# Mutating a minibinder against an acyl carrier protein

The target is an acyl carrier protein from Streptomycetaceae.

Target sequence: MSTSTAEEGLVRRIAELLREVVGEDRAWLDAVGPDTRVDGELLVESHELASWNLALRHHYGDQVDLVAHVAGLDIDQIIELTVGDVAAHVTARREDGEDGATAAAAGPAGATSPTRSAGPTGSGV

Starting binder: SKRAKLMRLIRMWLDLLRVRAENKAAGLGESKYDRELNRIMEPFAEVLQPKIEELIAEIEADEAAGGGNQ

The two are predicted to dock like this:
């Protein structure tokens, strides 16, 4: 049970949380890895990143805070933020927090509305 | 490019403002999830704003130094 193996499992678990947040399928998830960029490759919207932060805090403890993490990054780091960067943040913060990922199914399943007007069908004028 | 980065940051920031405004107008936020999400989006927008302003200043400085005035 090495730290590297635990980190690989963590990347998979947090990517699954993100998949539920963004409302994507297993093919999308299959393409996600530790080097995958959250904005430039997965096209995650900022409100979805906020949703992901909420899910991560529920699963791993309130000391996890992606918004605070982003506040400390420069612009290039924000744009190039990867799923692996998020996993490293979670690992570093959860030492004092919750151990389990027990609420994974509770929130994202009901969030079908927020993404349906993501642009092409835009204004109803 | 710095302009492309600026576009991405502005879209990030505007997405947060838009979703917050839509929630306010619709009276949304009744669920625990929506209330907690709104509490995260507000400081997130506050984090992005000064970074956007900084990048704008960098682009303006680059254009002034390079003689590129629109």
């Amino acid at each position: 049970m090495s730290t590297s193996t635990a980190e690989e499992g963590l990347v998979r678990r947090i990517a699954e949380l993100l998949r539920e947040v963004v409302g994507e399928d297993r093919a999308w998830l299959d393409a996600v890895g530790p080097d995958t960029r959250v904005d430039g490759e997965l096209l995650v919207e900022s409100h979805e990143l906020a949703s992901w932060n909420l899910a991560l805090r529920h699963h791993y403890g309130d000391q996890v805070d992606l918004v605070a993490h982003v506040a400390g990054l420069d612009i290039d780091q924000i744009i190039e933020l990867t799923v692996g960067d998020v996993a490293a943040h979670v690992t570093a913060r959860r030492e004092d927090g919750e151990d389990g990922a027990t609420a994974a199914a509770a929130g994202p399943a009901g969030a079908t509305s927020p993404t349906r007007s993501a642009g092409p069908t835009g204004s109803g004028v | 490019s710095k302009r492309a980065k600026l576009m991405r940051l502005i879209r990030m920031w505007l997405d947060l403002l838009r979703v917050r405004a839509e929630n306010k107008a619709a009276g949304l936020g009744e669920s625990k999830y929506d209330r907690e999400l709104n509490r995260i989006m507000e400081p997130f927008a506050e984090v992005l704003q000064p970074k956007i302003e900084e990048l704008i200043a960098e682009i303006e400085a680059d254009e002034a130094a390079g003689g590129g005035n629109q």

All structures and mutation effects here are computed predictions, not measurements.

## Trial 1: L9I and M12H

Binder L9 touches target I75, while M12 lies against target D39 and I78 and makes a backbone hydrogen bond to S46. What do L9I and M12H do?

Result: Predicted binding is much weaker, so the starting design remains the parent. No reliable pose emerges. Polar histidine may suit the surface near I78 poorly, though either mutation could be responsible.

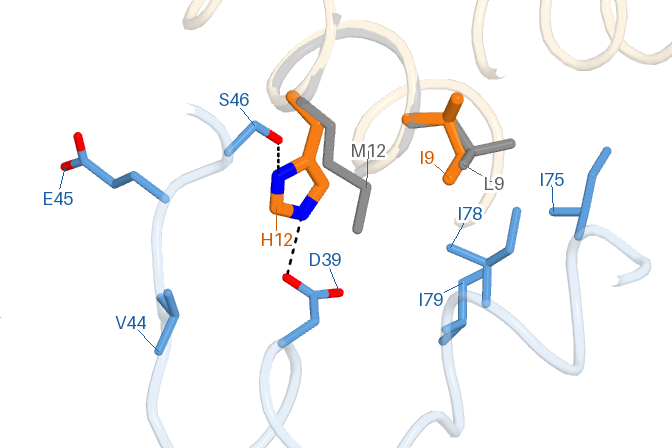
L9I and M12H near target D39, S46, I75 and I78, with old side chains gray, new ones orange and target residues blue. Here and below, any dashes link polar atoms that lie close in one sampled model; the text counts only contacts that most of the models share.

## Trial 2: D15N and F44L

Binder D15 hydrogen-bonds to target S46 and H47 near acidic E45, and F44 rests against target S46, L49 and V67. How do D15N and F44L fare?

Result: The pair is expected to reduce affinity sharply and is dropped. The binder cannot be placed with confidence, leaving no contacts to explain why.

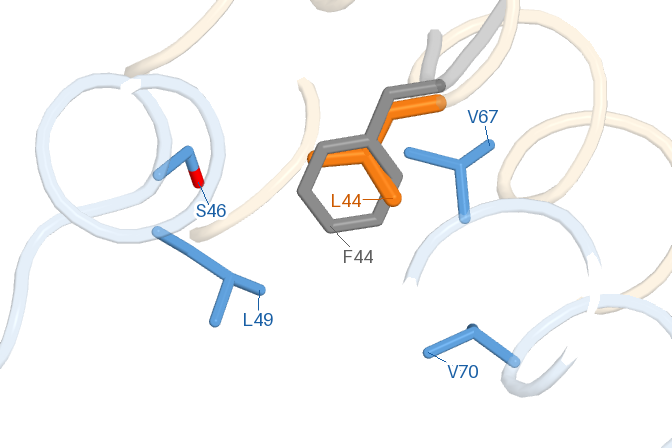
F44L beside target S46, L49, V67 and V70.

## Trial 3: D15N and N38T

Binder D15 bonds to target S46 and H47, whereas N38 has no lasting target contact. What if D15N comes with N38T?

Result: Predicted binding is far weaker, and the parent stays. N15 keeps those hydrogen bonds and adds one to target E45, while T38 makes no steady contact, so the contacts do not explain the loss.

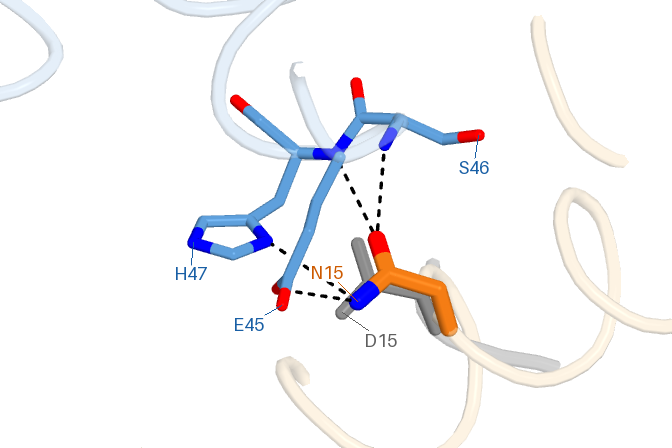
D15N beside target E45, S46 and H47.

## Trial 4: R8T and E46D

Binder R8 forms a salt bridge with target D39, and binder E46 lies outside the interface. What follows from R8T and E46D?

Result: Predicted binding is about the same, and neither mutation is kept. T8 gives up the bridge and touches target I79, while D46 remains uninvolved. The bridge appears dispensable.

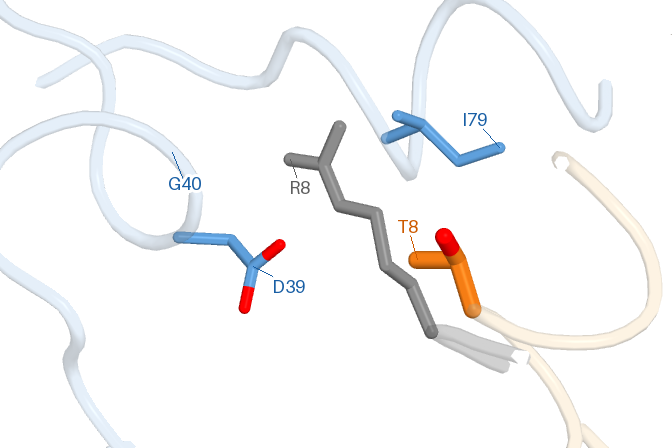
R8T near target D39 and I79.

## Trial 5: K24A and P43T

Binder K24 has no steady partner on the target, and P43 only grazes target V67. What is the effect of K24A and P43T?

Result: Predicted binding is stronger, and this design becomes the parent. T43 settles against V67, A24 stays off the interface, and binder R18 gains a salt bridge to target E45. Replacing proline may relax the second helix, although neither mutation is tested alone.

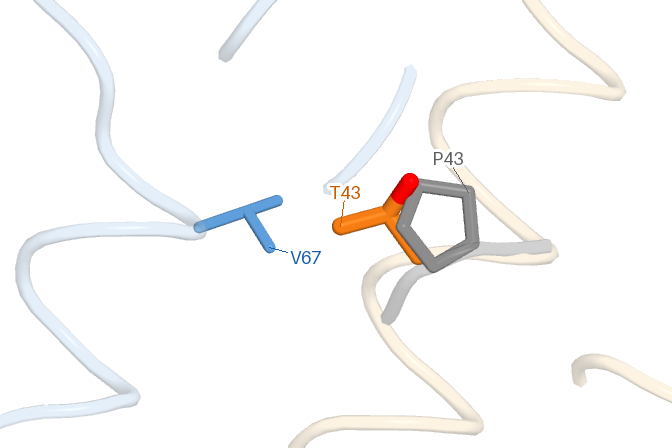
P43T beside target V67, with the old binder overlaid on the new pose.

## Trial 6: V19A and F44I

Binder V19 touches target H47, and F44 spans target S46, L49 and V67. How does the parent respond to V19A and F44I?

Result: These mutations are expected to reduce affinity greatly and are discarded. A19 still touches H47, but I44 meets only target A50 and V67. Binder V47 also loses target V70, and binder K51 loses A71. Branched isoleucine may seat the second helix differently, though V19A could contribute.

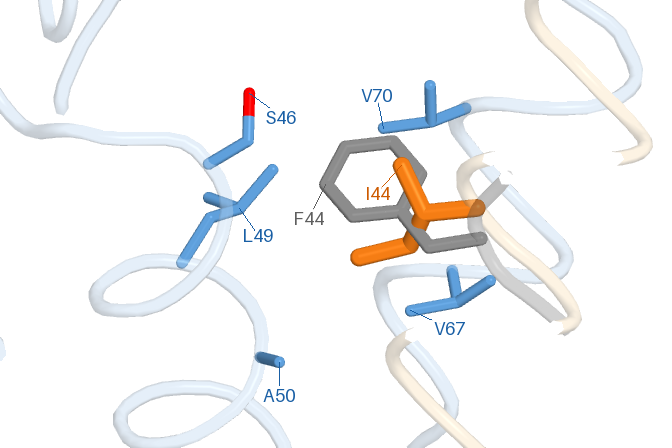
F44I among target S46, L49, A50 and V67.

## Trial 7: V19Q and I40F

Binder V19 contacts target H47, and I40 sits on target A50 and L54. What happens with V19Q and I40F?

Result: The parent stays, as predicted binding is weaker. Q19 retains H47, while F40 leaves A50 to lie against target L54, R57 and V67. Binder R18 loses its bridge to target E45. The ring may be too bulky, or glutamine too polar.

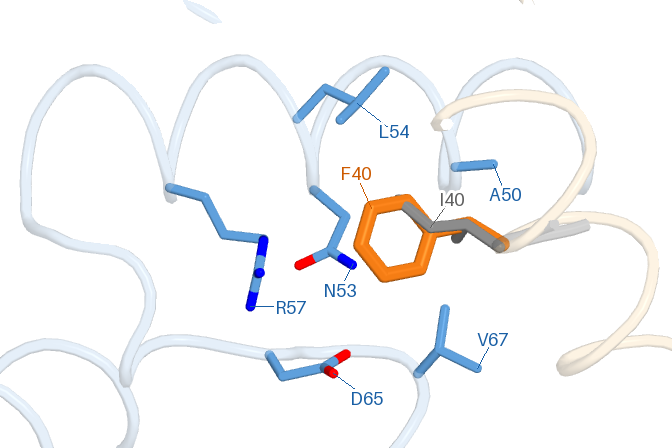
I40F near target A50, L54, R57 and V67, with the old binder overlaid on the new pose.

## Trial 8: M41R and L55Y

Binder M41 leans on target H47, and L55 on target I75. What comes of M41R and L55Y?

Result: Much weaker predicted binding rules the pair out. No dependable pose is found. Adding charge at one nonpolar contact and bulk at another may disrupt the fit.

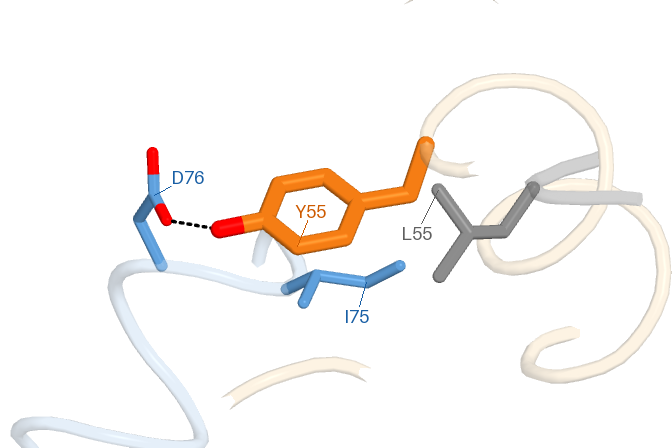
L55Y near target I75 and D76.

## Trial 9: D15L and V19A

Binder D15 hydrogen-bonds to target S46 and H47, and binder V19 also touches H47. What do D15L and V19A change?

Result: They are expected to reduce affinity substantially and are not kept. L15 merely rests against target E45, A19 keeps H47, and binder R18 loses its salt bridge. Leucine's side chain cannot hydrogen-bond, a likely cost, although V19A also features in the loss in trial 6.

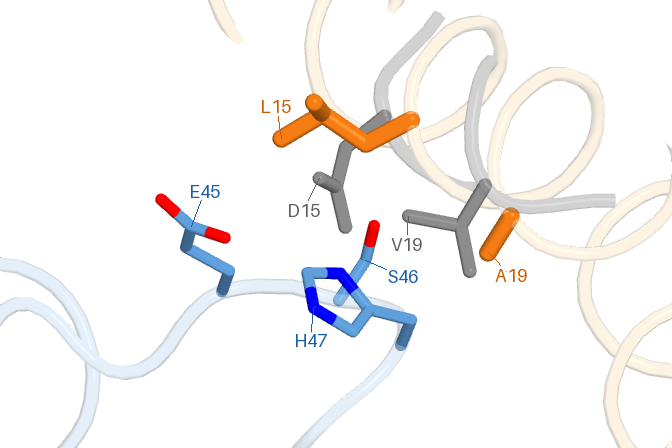
D15L and V19A beside target E45, S46 and H47.

## Trial 10: M41F and K51I

Binder M41 touches target H47. Binder K51 hydrogen-bonds to the backbone of target A71 and L73 and lies against A71 and I78. How do M41F and K51I compare?

Result: Predicted binding is far weaker, leaving the parent in place. F41 contacts target H47 and A50, but I51 only brushes the target, and binder L55 loses target I75. Isoleucine lacks lysine's reach and amino group, which plausibly loosens this end.

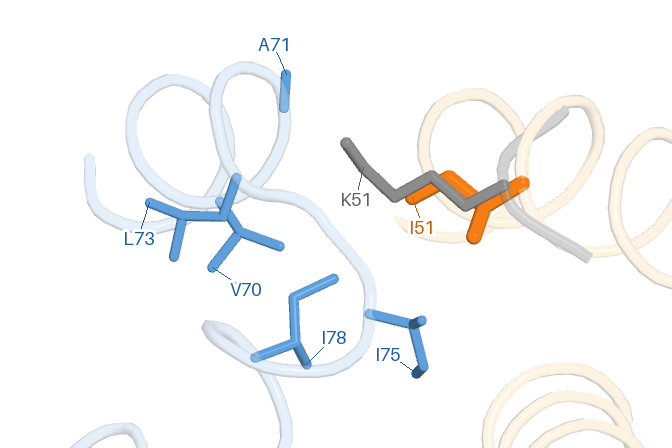
K51I near target A71, L73, I75 and I78.

## Trial 11: R8T and Y33D

In this parent, binder R8 contacts target D39 and I79, and Y33 rests on target L54. Where do R8T and Y33D lead?

Result: The pair is expected to enhance affinity and is carried forward into a new parent. T8 keeps I79, and D33 scarcely reaches L54. Binder E36 gains a salt bridge to target R57, and binder K51 now touches target I75. Since R8T changed little in trial 4, Y33D may be the contributor, perhaps by making room for that bridge, but the backgrounds differ.

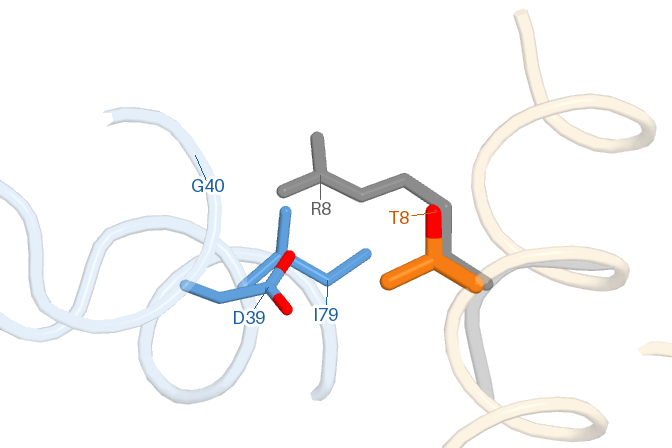
R8T beside target D39, G40 and I79.

## Trial 12: F44L and G67I

Binder F44 covers target S46, L49 and V67, while binder G67 sits in a loop off the interface. What about F44L with G67I?

Result: Predicted affinity hardly moves, and the parent is retained. L44 holds only V67, and I67 finds no steady partner. Leucine seems tolerable in this background, so the ring may not be essential.

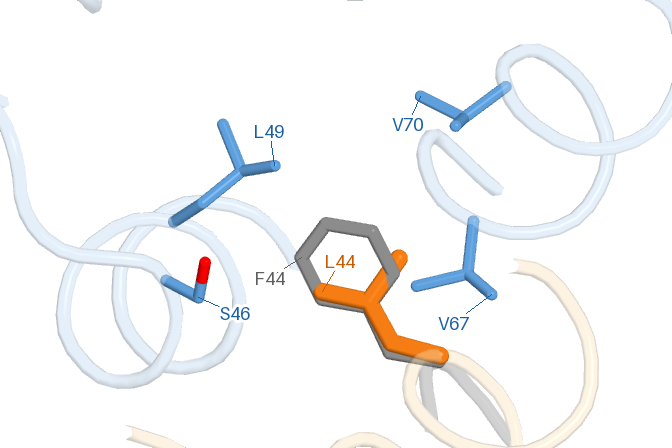
F44L near target S46, L49 and V67.

## Trial 13: D15N and A61V

Binder D15 bonds to target S46 and H47, and binder A61 has no regular contact. How does D15N fare with A61V?

Result: Predicted binding is essentially unchanged, so neither is adopted. N15 hydrogen-bonds to target E45, S46 and H47, and V61 stays clear. Asparagine can apparently replace aspartate here, suggesting that the losses in trials 2 and 3 depend on the accompanying mutations or the earlier parent.

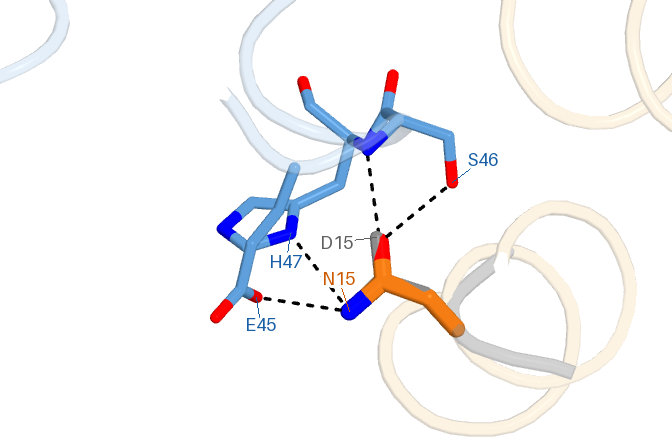
D15N with target E45, S46 and H47.

## Trial 14: L9I and K51F

Binder L9 and K51 both touch target I75, and K51 also bonds to the backbone of target A71 and L73. What do L9I and K51F bring?

Result: The design is set aside, with much weaker predicted binding. Both new residues touch I75, but the backbone bonds vanish. As in trial 10, losing lysine is a likely cause, though L9I may share responsibility.

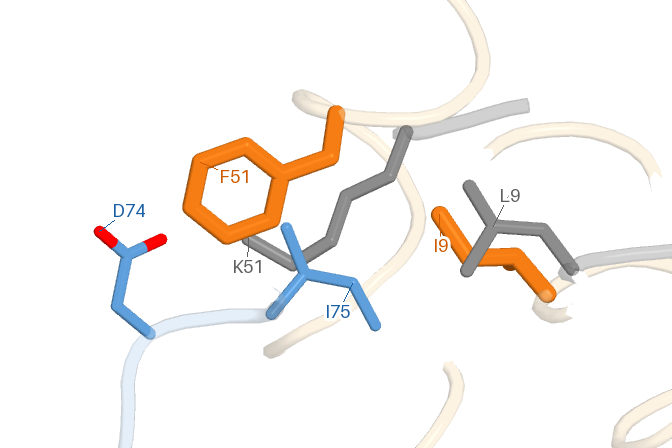
K51F and L9I near target D74 and I75, with the old binder overlaid on the new pose.

## Trial 15: P50A and E54Q

Neither binder P50 nor E54 touches the target consistently. Do P50A and E54Q matter?

Result: Expected affinity stays about level, and the parent stands. Binder A50 makes no steady contact, Q54 skims target I75, and binder M12 loses target I78. Removing a helical proline does not seem to help automatically.

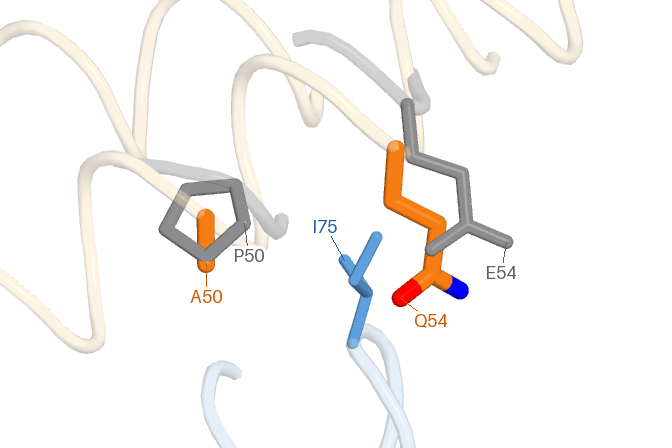
P50A and E54Q with target I75.

## Trial 16: E42K and E54Q

Binder E42 and E54 both lack stable target contacts. What happens when E42K and E54Q alter their charges?

Result: Predicted binding is similar, and the pair is not retained. Neither new residue engages the target, which probably explains why their charge matters little.

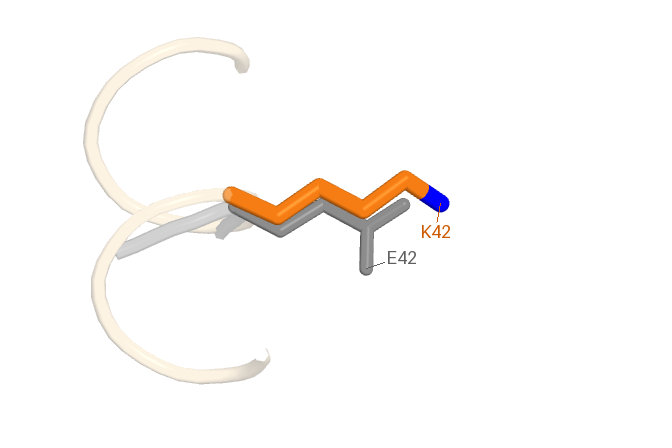
E42K, with no target residue near enough to draw.

## Trial 17: L16V and L37A

Binder L16 touches target S46, and L37 lies across target A50 and S51. How do L16V and L37A turn out?

Result: They are expected to reduce affinity markedly and are rejected. V16 keeps S46, but A37 loses S51 and hardly reaches A50. The shorter side chains probably leave a gap.

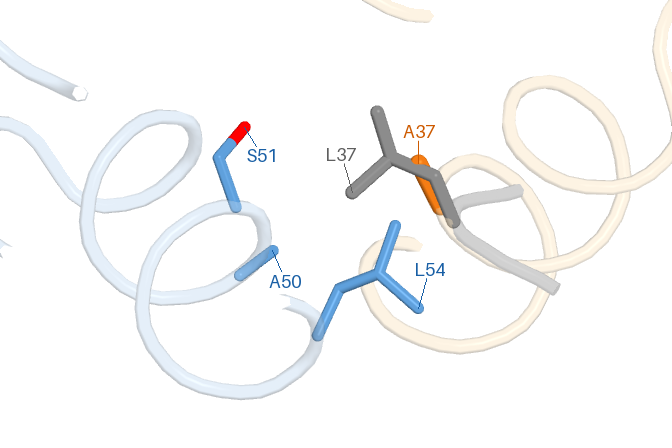
L37A near target A50, S51 and L54.

## The resulting design

The best design comes from trial 11 and carries R8T, K24A, Y33D and P43T. Its predicted binding is much stronger than the starting binder's, and its interface is modelled with confidence.

Final sequence: SKRAKLMTLIRMWLDLLRVRAENAAAGLGESKDDRELNRIMETFAEVLQPKIEELIAEIEADEAAGGGNQ

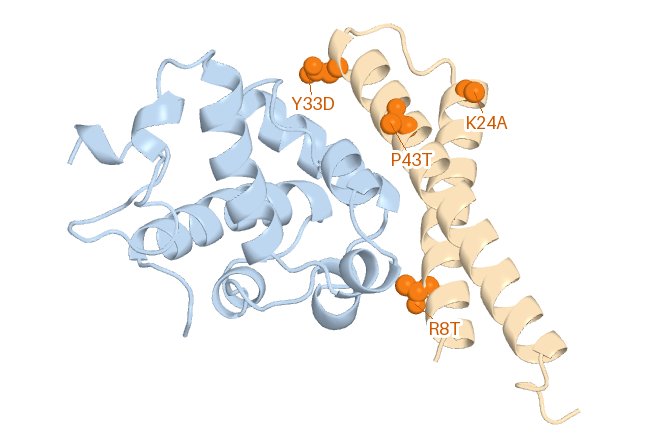
The whole final complex, with the target pale blue, the binder pale orange and the mutated side chains as orange spheres.

## What does this target want from a binder?

The predictions favor nonpolar packing held by two polar anchors. Binder position 15 suits a hydrogen-bonding side chain facing target S46 and H47, either aspartate or, in one background, asparagine. Position 51 suits lysine, which reaches the backbone of target A71 and L73.

Around these anchors, the predictions favor keeping binder L9, M12, L16, V19, L37, I40, M41 and L55, with phenylalanine or possibly leucine at 44. The gains coincide with binder T43 meeting target V67 and binder E36 pairing with target R57, while the salt bridge to target D39 appears optional.

Changes to avoid include hydrophobic replacements at the anchors, isoleucine at 44, and shrinking, enlarging or charging the other packing residues. Because every trial pairs two mutations, these preferences for single positions remain inferences.